The binder covers a patch of a RidA family protein from Actinomycetota made up of a helix, the loop leading into it, a neighbouring strand and a loop near the N-terminus. All structures and changes in binding described here are a computational model's predictions, not experimental observations.

Target sequence: MNEIVVPAGIAPPAANYALGVVTTEATRWLHTAGVVATRPDGSVPPSIEEQARTVWNNVGAILEAAAMPIASVVNVTTYVVAGVHLAPVMAARDRFMDGHLAASTLVVVPALARPDWLVEISLVAAR

Starting nanobody: EVQLVESGGGLVQPGGSLRLSCAASGFTFDSEYDHWVRQAPGKGLEWVSEINTDDGDTKYPDSVKGRFTISRDNAKNTLYLQMNSLRPEDTAVYYCAKFVFLPIYRVQEYRGQGTLVTVSS

Modelled complex:
């Protein structure tokens, strides 16, 4: 069972995420790799908007293959290259999550492993 | 202490305009991105504008594009949201948010207390 933690005495999130998630008695865990915006043909879209959407499509395919619903996602880590707009990245997450809140970390990095990669996401799901 | 204080909300008729302000104080480093986000009753947060503080580039979702304008006055440490052609669905508490890049690739977020905008005839 996954429960959102709402601590007293700290600032509320400025975005749609939970400050913490407690998981108890989970019997199935999914840990994804770092997922980037590669299409099945190996191409990577040029814009941050398209990359963010493509990353979440790829994450969705992993969740489906593992039979893990969106409601089981407990932690999301997002890496964004310096200089891209943050709002499209956050909006793509929010659209995919459809009101579900998971713990979330966003880190701005100087580069990802390839120069055309603008965003990389990994996550953990537990049920 | 870091503070963000929004003002300028109120009751306005459909088709009207408002300008929101966000006064910032206590920041050691300027933010890299500033946002306006809103929360309608019973809903999650919805971003309505972003400005990149280095080059001034702006982004808007389709729901407000052409009607809302984000801007900054760096001399006054103030962020603005000009809202035109307001609709009842724009009714929400509006927050400013600032994202400060700290050393070691960390992003610190700050959000104000909000100002209520009600669009009703």
């Amino acid at each position: 069972m996954n429960e959102i933690v709402v601590p007293a005495g700290i600032a509320p999130p400025a975005a749609n995420y939970a400050l913490g998630v407690v998981t108890t008695e989970a019997t199935r865990w999914l840990h994804t790799a770092g997922v980037v915006a590669t299409r099945p043909d190996g191409s990577v879209p040029p814009s941050i908007e398209e990359q963010a959407r493509t990353v979440w499509n790829n994450v969705g395919a992993i969740l489906e293959a593992a039979a893990m619903p969106i409601a089981s996602v407990v932690n999301v880590t997002t890496y964004v290259v310096a200089g891209v707009h943050l709002a499209p990245v956050m909006a793509a997450r929010d659209r995919f999550m459809d009101g579900h809140l998971a713990a979330s970390t966003l880190v701005v990095v100087p580069a990802l492993a390839r120069p055309d990669w603008l965003v990389e996401i990994s996550l953990v799901a537990a049920r | 202490e870091v503070q963000l204080v929004e003002s300028g909300g109120g009751l306005v008729q459909p088709g009207g305009s408002l300008r929101l302000s966000c006064a910032a104080s206590g920041f050691t480093f300027d933010s890299e991105y500033d946002h306006w986000v809103r929360q309608a009753p019973g809903k999650g947060l919805e971003w309505v504008s972003e400005i990149n503080t280095d080059d001034g580039d702006t982004k808007y979702p389709d729901s407000v594009k052409g009607r809302f304008t984000i801007s900054r006055d760096n001399a006054k440490n103030t962020l603005y949201l000009q809202m035109n052609s307001l609709r009842p669905e724009d009714t929400a508490v509006y927050y400013c948010a600032k994202f400060v890049f700290l050393p070691i690739y960390r992003v610190q977020e700050y959000r104000g207390q909000g100002t209520l905008v009600t669009v009703s005839s």

Residues are numbered sequentially along each chain, not by an antibody scheme. Each variant is made from the running best, initially the starting nanobody, and compared with it.

## Variant 1: Y33W/D57Y

Y33W/D57Y is predicted to be damaging. The binder's Tyr33, in CDR1, hydrogen-bonds to the backbone of target Val84 and rests against His85 and Leu86, while its Asp57, in CDR2, hydrogen-bonds to that same histidine. The variant has no reliable pose. Larger rings may crowd this loop, but neither swap can be blamed alone.

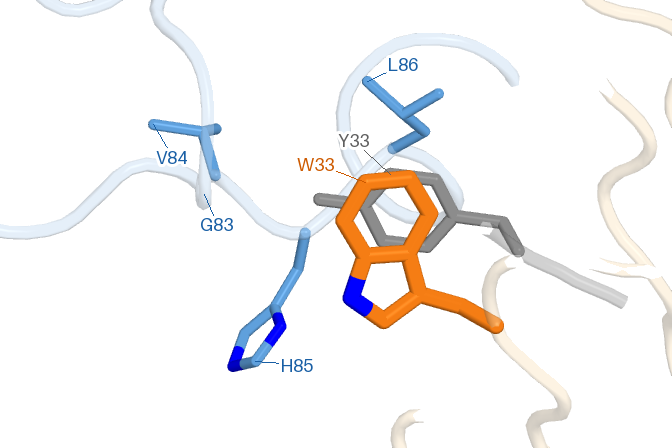
Y33W is shown with the old side chain gray, the new one orange, and target Gly83 to Leu86 blue. Only one of the repeated predictions is pictured each time, with dashes for its possible hydrogen bonds; the text goes by what most predictions agree on, which may be fewer bonds.

## Variant 2: Y33G

With Y33G, computed binding goes down. Glycine removes both the ring that lies against target His85 and Leu86 and the hydroxyl at its tip. The complex cannot be modelled with confidence, so lost packing is a likely but unconfirmed cause.

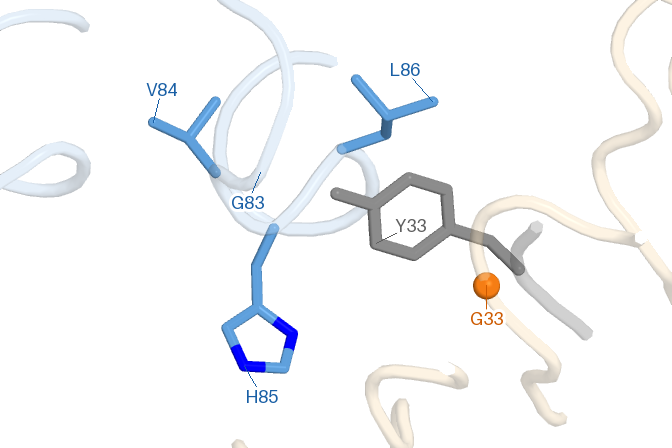
Y33G is shown beside target Val84, His85 and Leu86.

## Variant 3: E50F/E109L

The predicted effect of E50F/E109L is negative. Binder Glu50, in CDR2, hydrogen-bonds to target His85 and the backbone of Leu86 and Ala87. Binder Glu109, in CDR3, bonds to target Tyr17 and the Ala14 backbone. Neither hydrophobic replacement can make such bonds, though their separate effects are unresolved and the pose is uncertain.

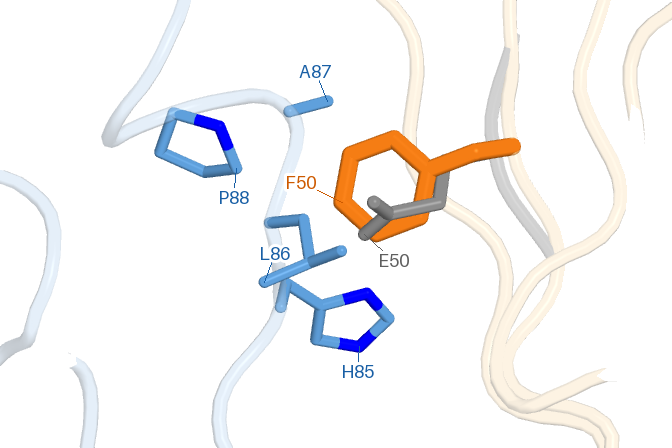
E50F is laid onto the earlier pose beside target His85 to Pro88.

## Variant 4: F99L

F99L is predicted to be deleterious. The binder's Phe99, in CDR3, sits against target Leu86 and Met90. Leucine is also hydrophobic, but may be too small to cover both as the broad ring does. No dependable pose is available to confirm this.

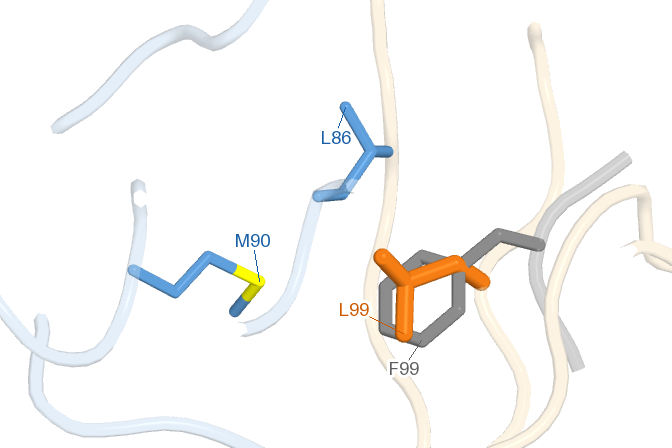
F99L is shown with target Leu86 and Met90.

## Variant 5: E50F

E50F on its own is predicted to be damaging. Binder Glu50 meets the backbone of target Leu86 and Ala87 at the start of a helix, where free amide groups suit a carboxylate. Phenylalanine cannot accept those hydrogen bonds, which may explain why no convincing pose emerges.

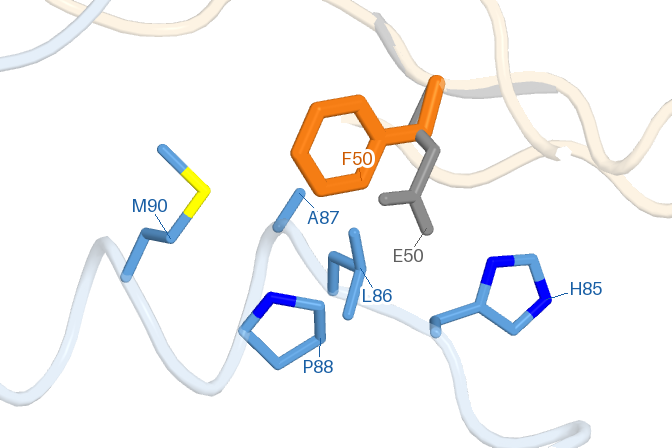
E50F is overlaid on the earlier pose near target His85, Leu86, Ala87 and Met90.

## Variant 6: Y33F/Y105E

Y33F/Y105E is predicted to be tolerated, with no clear gain, and is not carried forward. Binder Phe33 loses the hydrogen bond to target Val84 but lies along Gly83 to Leu86, suggesting that the ring matters more than the hydroxyl. In CDR3, Tyr105 leans on target Val108 and Pro110, whereas Glu105 only grazes Val107. Elsewhere, some contacts form and others lapse.

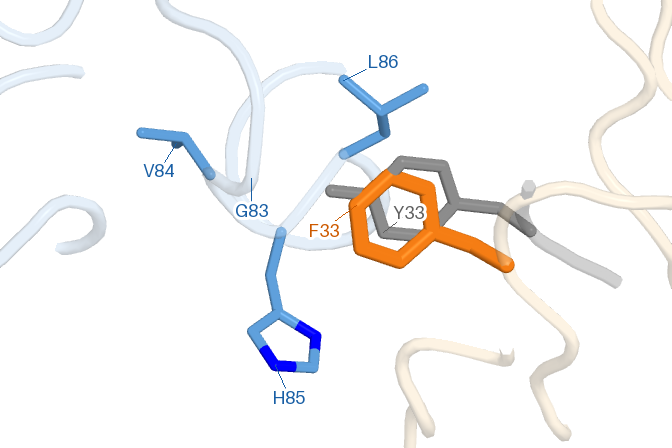
Y33F is shown along target Gly83 to Leu86.

## Variant 7: Y105R

Y105R is predicted to be neutral. Arginine gives up the tyrosine's packing against target Val108 and Pro110 and merely brushes Val107 to Val109. That packing therefore seems to bring little net benefit. The starting nanobody remains the running best.

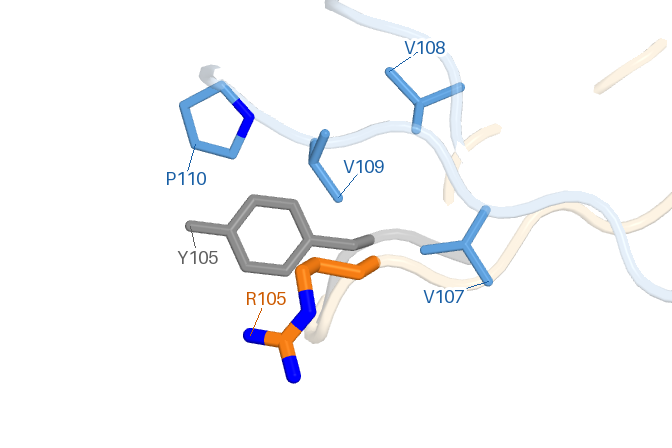
Y105R is shown beside target Val107 to Pro110.

## Variant 8: Y33S

Computed binding goes down with Y33S. Serine retains a hydroxyl, but is probably too short to reach target Val84 or cover His85 and Leu86. Although the pose is unresolved, the result fits a need for the ring.

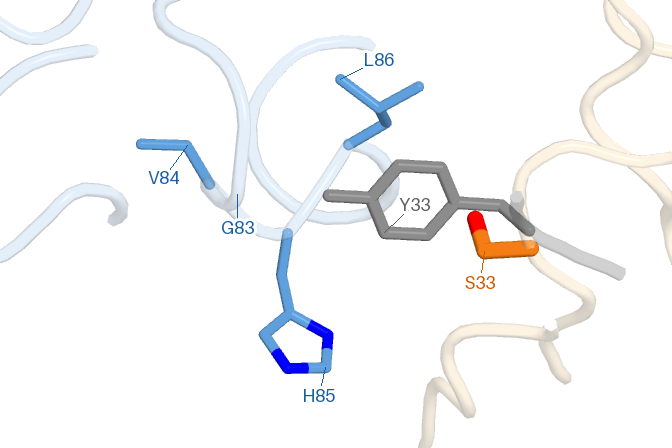
Y33S is shown near target Val84, His85 and Leu86.

## Variant 9: Y33N/A97F

For Y33N/A97F, the predicted effect is negative. Asparagine removes the binder's ring from target His85 and Leu86. Binder Ala97, at the base of CDR3, only skims target Ala14, and phenylalanine may not fit there. Either swap could be responsible, and the variant cannot be placed reliably.

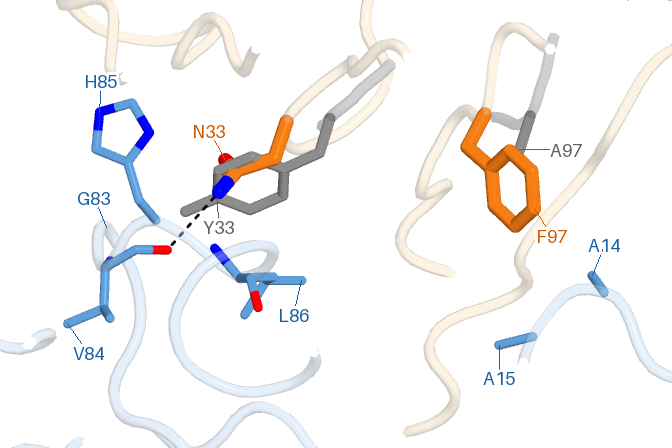
Y33N/A97F is shown with target Ala14, Ala15 and Gly83 to Leu86.

## Variant 10: E50Q/D57Q

E50Q/D57Q is predicted to be deleterious. Both binder acids hydrogen-bond to target His85. Glutamine can form hydrogen bonds too, yet no trustworthy pose results. Negative charge may matter here, although the extra length at binder position 57 is another possible cause.

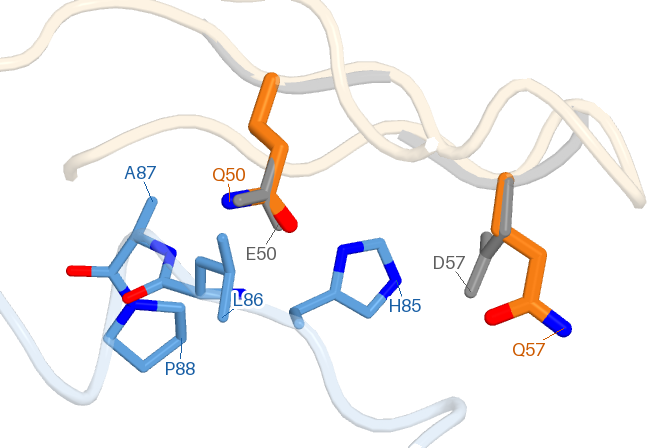
E50Q/D57Q is laid onto the earlier pose beside target His85 to Pro88.

## Variant 11: H35I/D57N

With H35I/D57N, computed binding goes down. The binder's His35, beside CDR1's Tyr33, contacts target Ala87, and its Asp57 bonds to target His85. A branched side chain replaces the flat ring and an amide replaces the acid. The pose is uncertain, and the cause stays open.

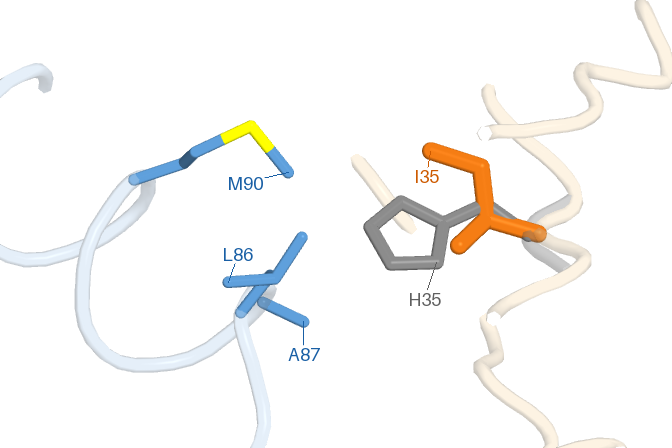
H35I is shown with target Leu86, Ala87 and Met90.

## Variant 12: Y33N/D57S

Y33N/D57S is predicted to be damaging. Both swaps shorten binder side chains that touch target His85, plausibly leaving it less well held, though there is no secure pose to inspect. The running best is still the starting nanobody.

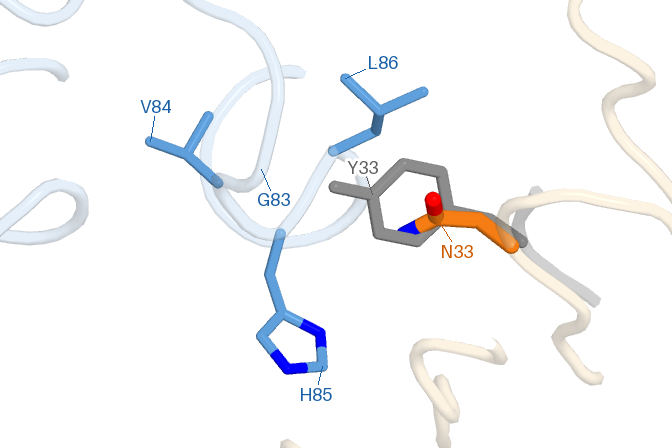
Y33N is shown beside target Gly83 to Leu86.

## Variant 13: Y105G/V107I

Y105G/V107I is predicted to be advantageous and becomes the running best. Binder Gly105 trades the tyrosine's packing for a backbone-to-backbone hydrogen bond with target Val108. Binder Ile107 keeps the valine's contact with target Val108 and also reaches Leu86 and Leu106. Glycine's small size and flexibility may let CDR3 settle against the strand.

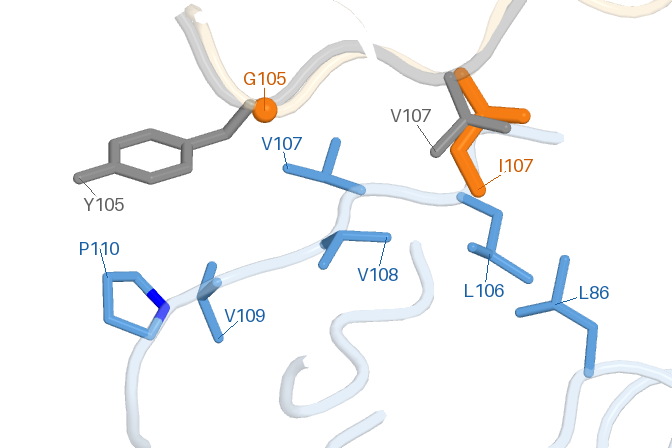
Y105G/V107I is shown with target Leu86 and Leu106 to Pro110.

## Variant 14: I107V

The reversal I107V is predicted to be neutral. Valine touches target Leu106 but loses Leu86 and Val108 at no evident cost. Because this variant differs from the start only by Y105G, the glycine appears to supply most of the preceding gain. The running best keeps Ile107.

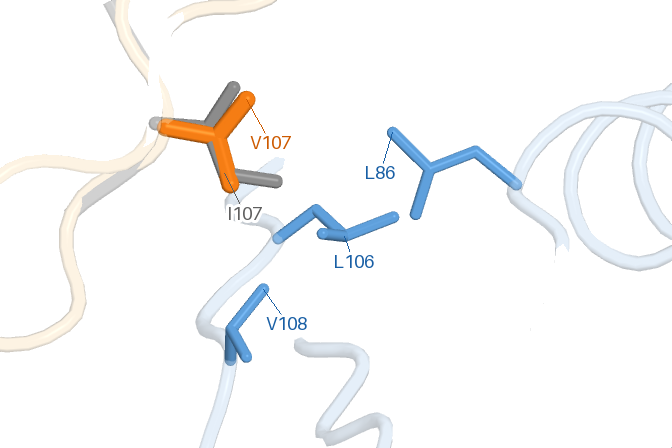
I107V is shown with target Leu86, Leu106 and Val108.

## Variant 15: F101I

With F101I, computed binding goes up, and the swap is carried forward. Both side chains at this CDR3 position rest against target Val108. The compact isoleucine may fit more comfortably, but the contacts do not explain the gain.

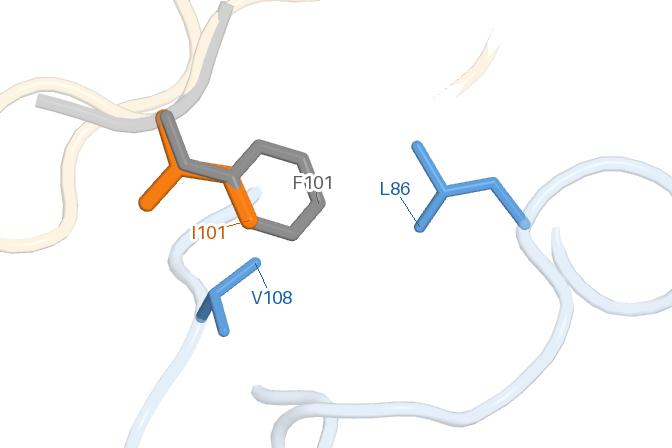
F101I is shown near target Leu86 and Val108.

## Variant 16: E50D

E50D is predicted to be strongly deleterious. Aspartate keeps the charge but is one carbon shorter, probably too short to bridge target His85 and the backbone of Leu86 and Ala87. No reliable pose is found. Charge alone is evidently not enough at this position.

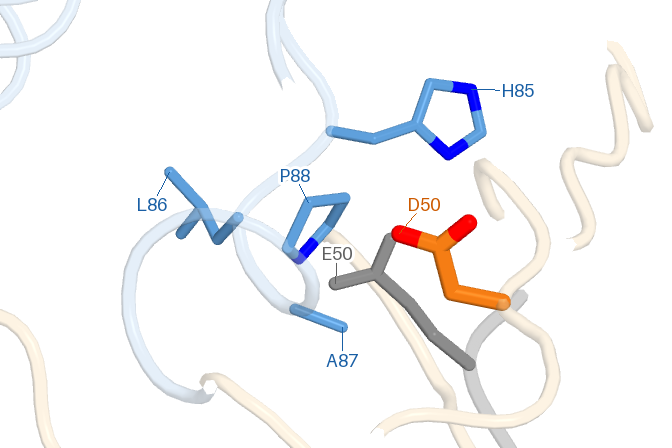
E50D is shown beside target His85 to Pro88.

## Variant 17: F99M/G105F

The predicted effect of F99M/G105F is strongly negative. Binder Met99 makes no lasting contact, whereas the phenylalanine covers target Leu86 and Met90. Binder Phe105 loses the glycine's backbone bond and scarcely meets target Val107 and Val108. The binder's His35 and Ile107 also lose touch with target Ala87 and Leu86, respectively. Both swaps may contribute.

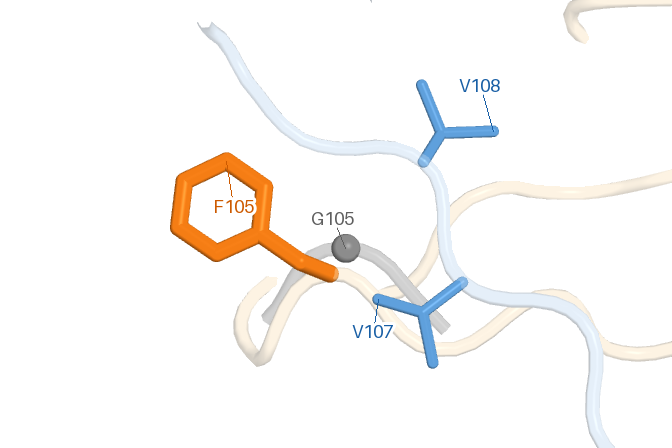
G105F is shown with target Val107 and Val108.

## Variant 18: K59L/E109G

K59L/E109G is predicted to be highly beneficial and becomes the running best. In CDR2, Leu59 gives up the lysine's salt bridge to target Glu49, stays against His85 and adds Pro88. Binder Gly109 sheds the hydrogen bonds to target Ala14 and Tyr17.

Elsewhere, binder Phe99 reaches target Ala14, binder Arg106 meets target Thr105, and binder Ile107 forms a backbone-to-backbone bond with target Leu106, while some framework contacts lapse. Glycine may let CDR3 lie closer, and leucine may suit the nonpolar proline, but neither swap is tested alone.

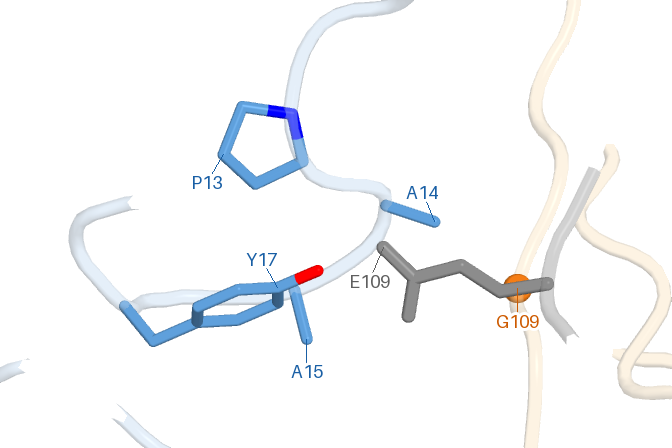
E109G is shown with target Pro13, Ala14, Ala15 and Tyr17.

## What the predictions favor

The best design overall carries K59L/F101I/Y105G/V107I/E109G, and its predicted binding is far better than that of the start.

Final sequence: EVQLVESGGGLVQPGGSLRLSCAASGFTFDSEYDHWVRQAPGKGLEWVSEINTDDGDTLYPDSVKGRFTISRDNAKNTLYLQMNSLRPEDTAVYYCAKFVILPIGRIQGYRGQGTLVTVSS

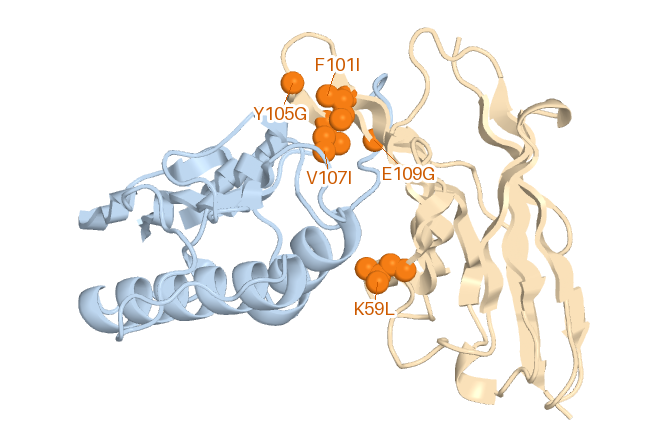
The final complex is shown with the target pale blue, the binder pale orange and the changed side chains as orange spheres.

The predictions favor a firm hold on target His85, Leu86 and Ala87. On the binder, this means glutamate at 50 to reach the start of the helix, tyrosine or phenylalanine at 33 to cover the loop, and phenylalanine at 99 against target Leu86 and Met90. Binder His35 and Asp57 are prudent to keep, although they are changed only alongside other swaps.

Along target Leu106 to Val108, the predictions favor backbone pairing and aliphatic packing, with binder glycine at 105, isoleucine at 101, and isoleucine or valine at 107. Leucine at 59 and glycine at 109 are favored as a pair, even at the cost of a salt bridge and hydrogen bonds. The binder changes to avoid are small residues at 33, a shorter or aromatic side chain at 50, loss of the ring at 99 and, probably, a return to bulk at 105.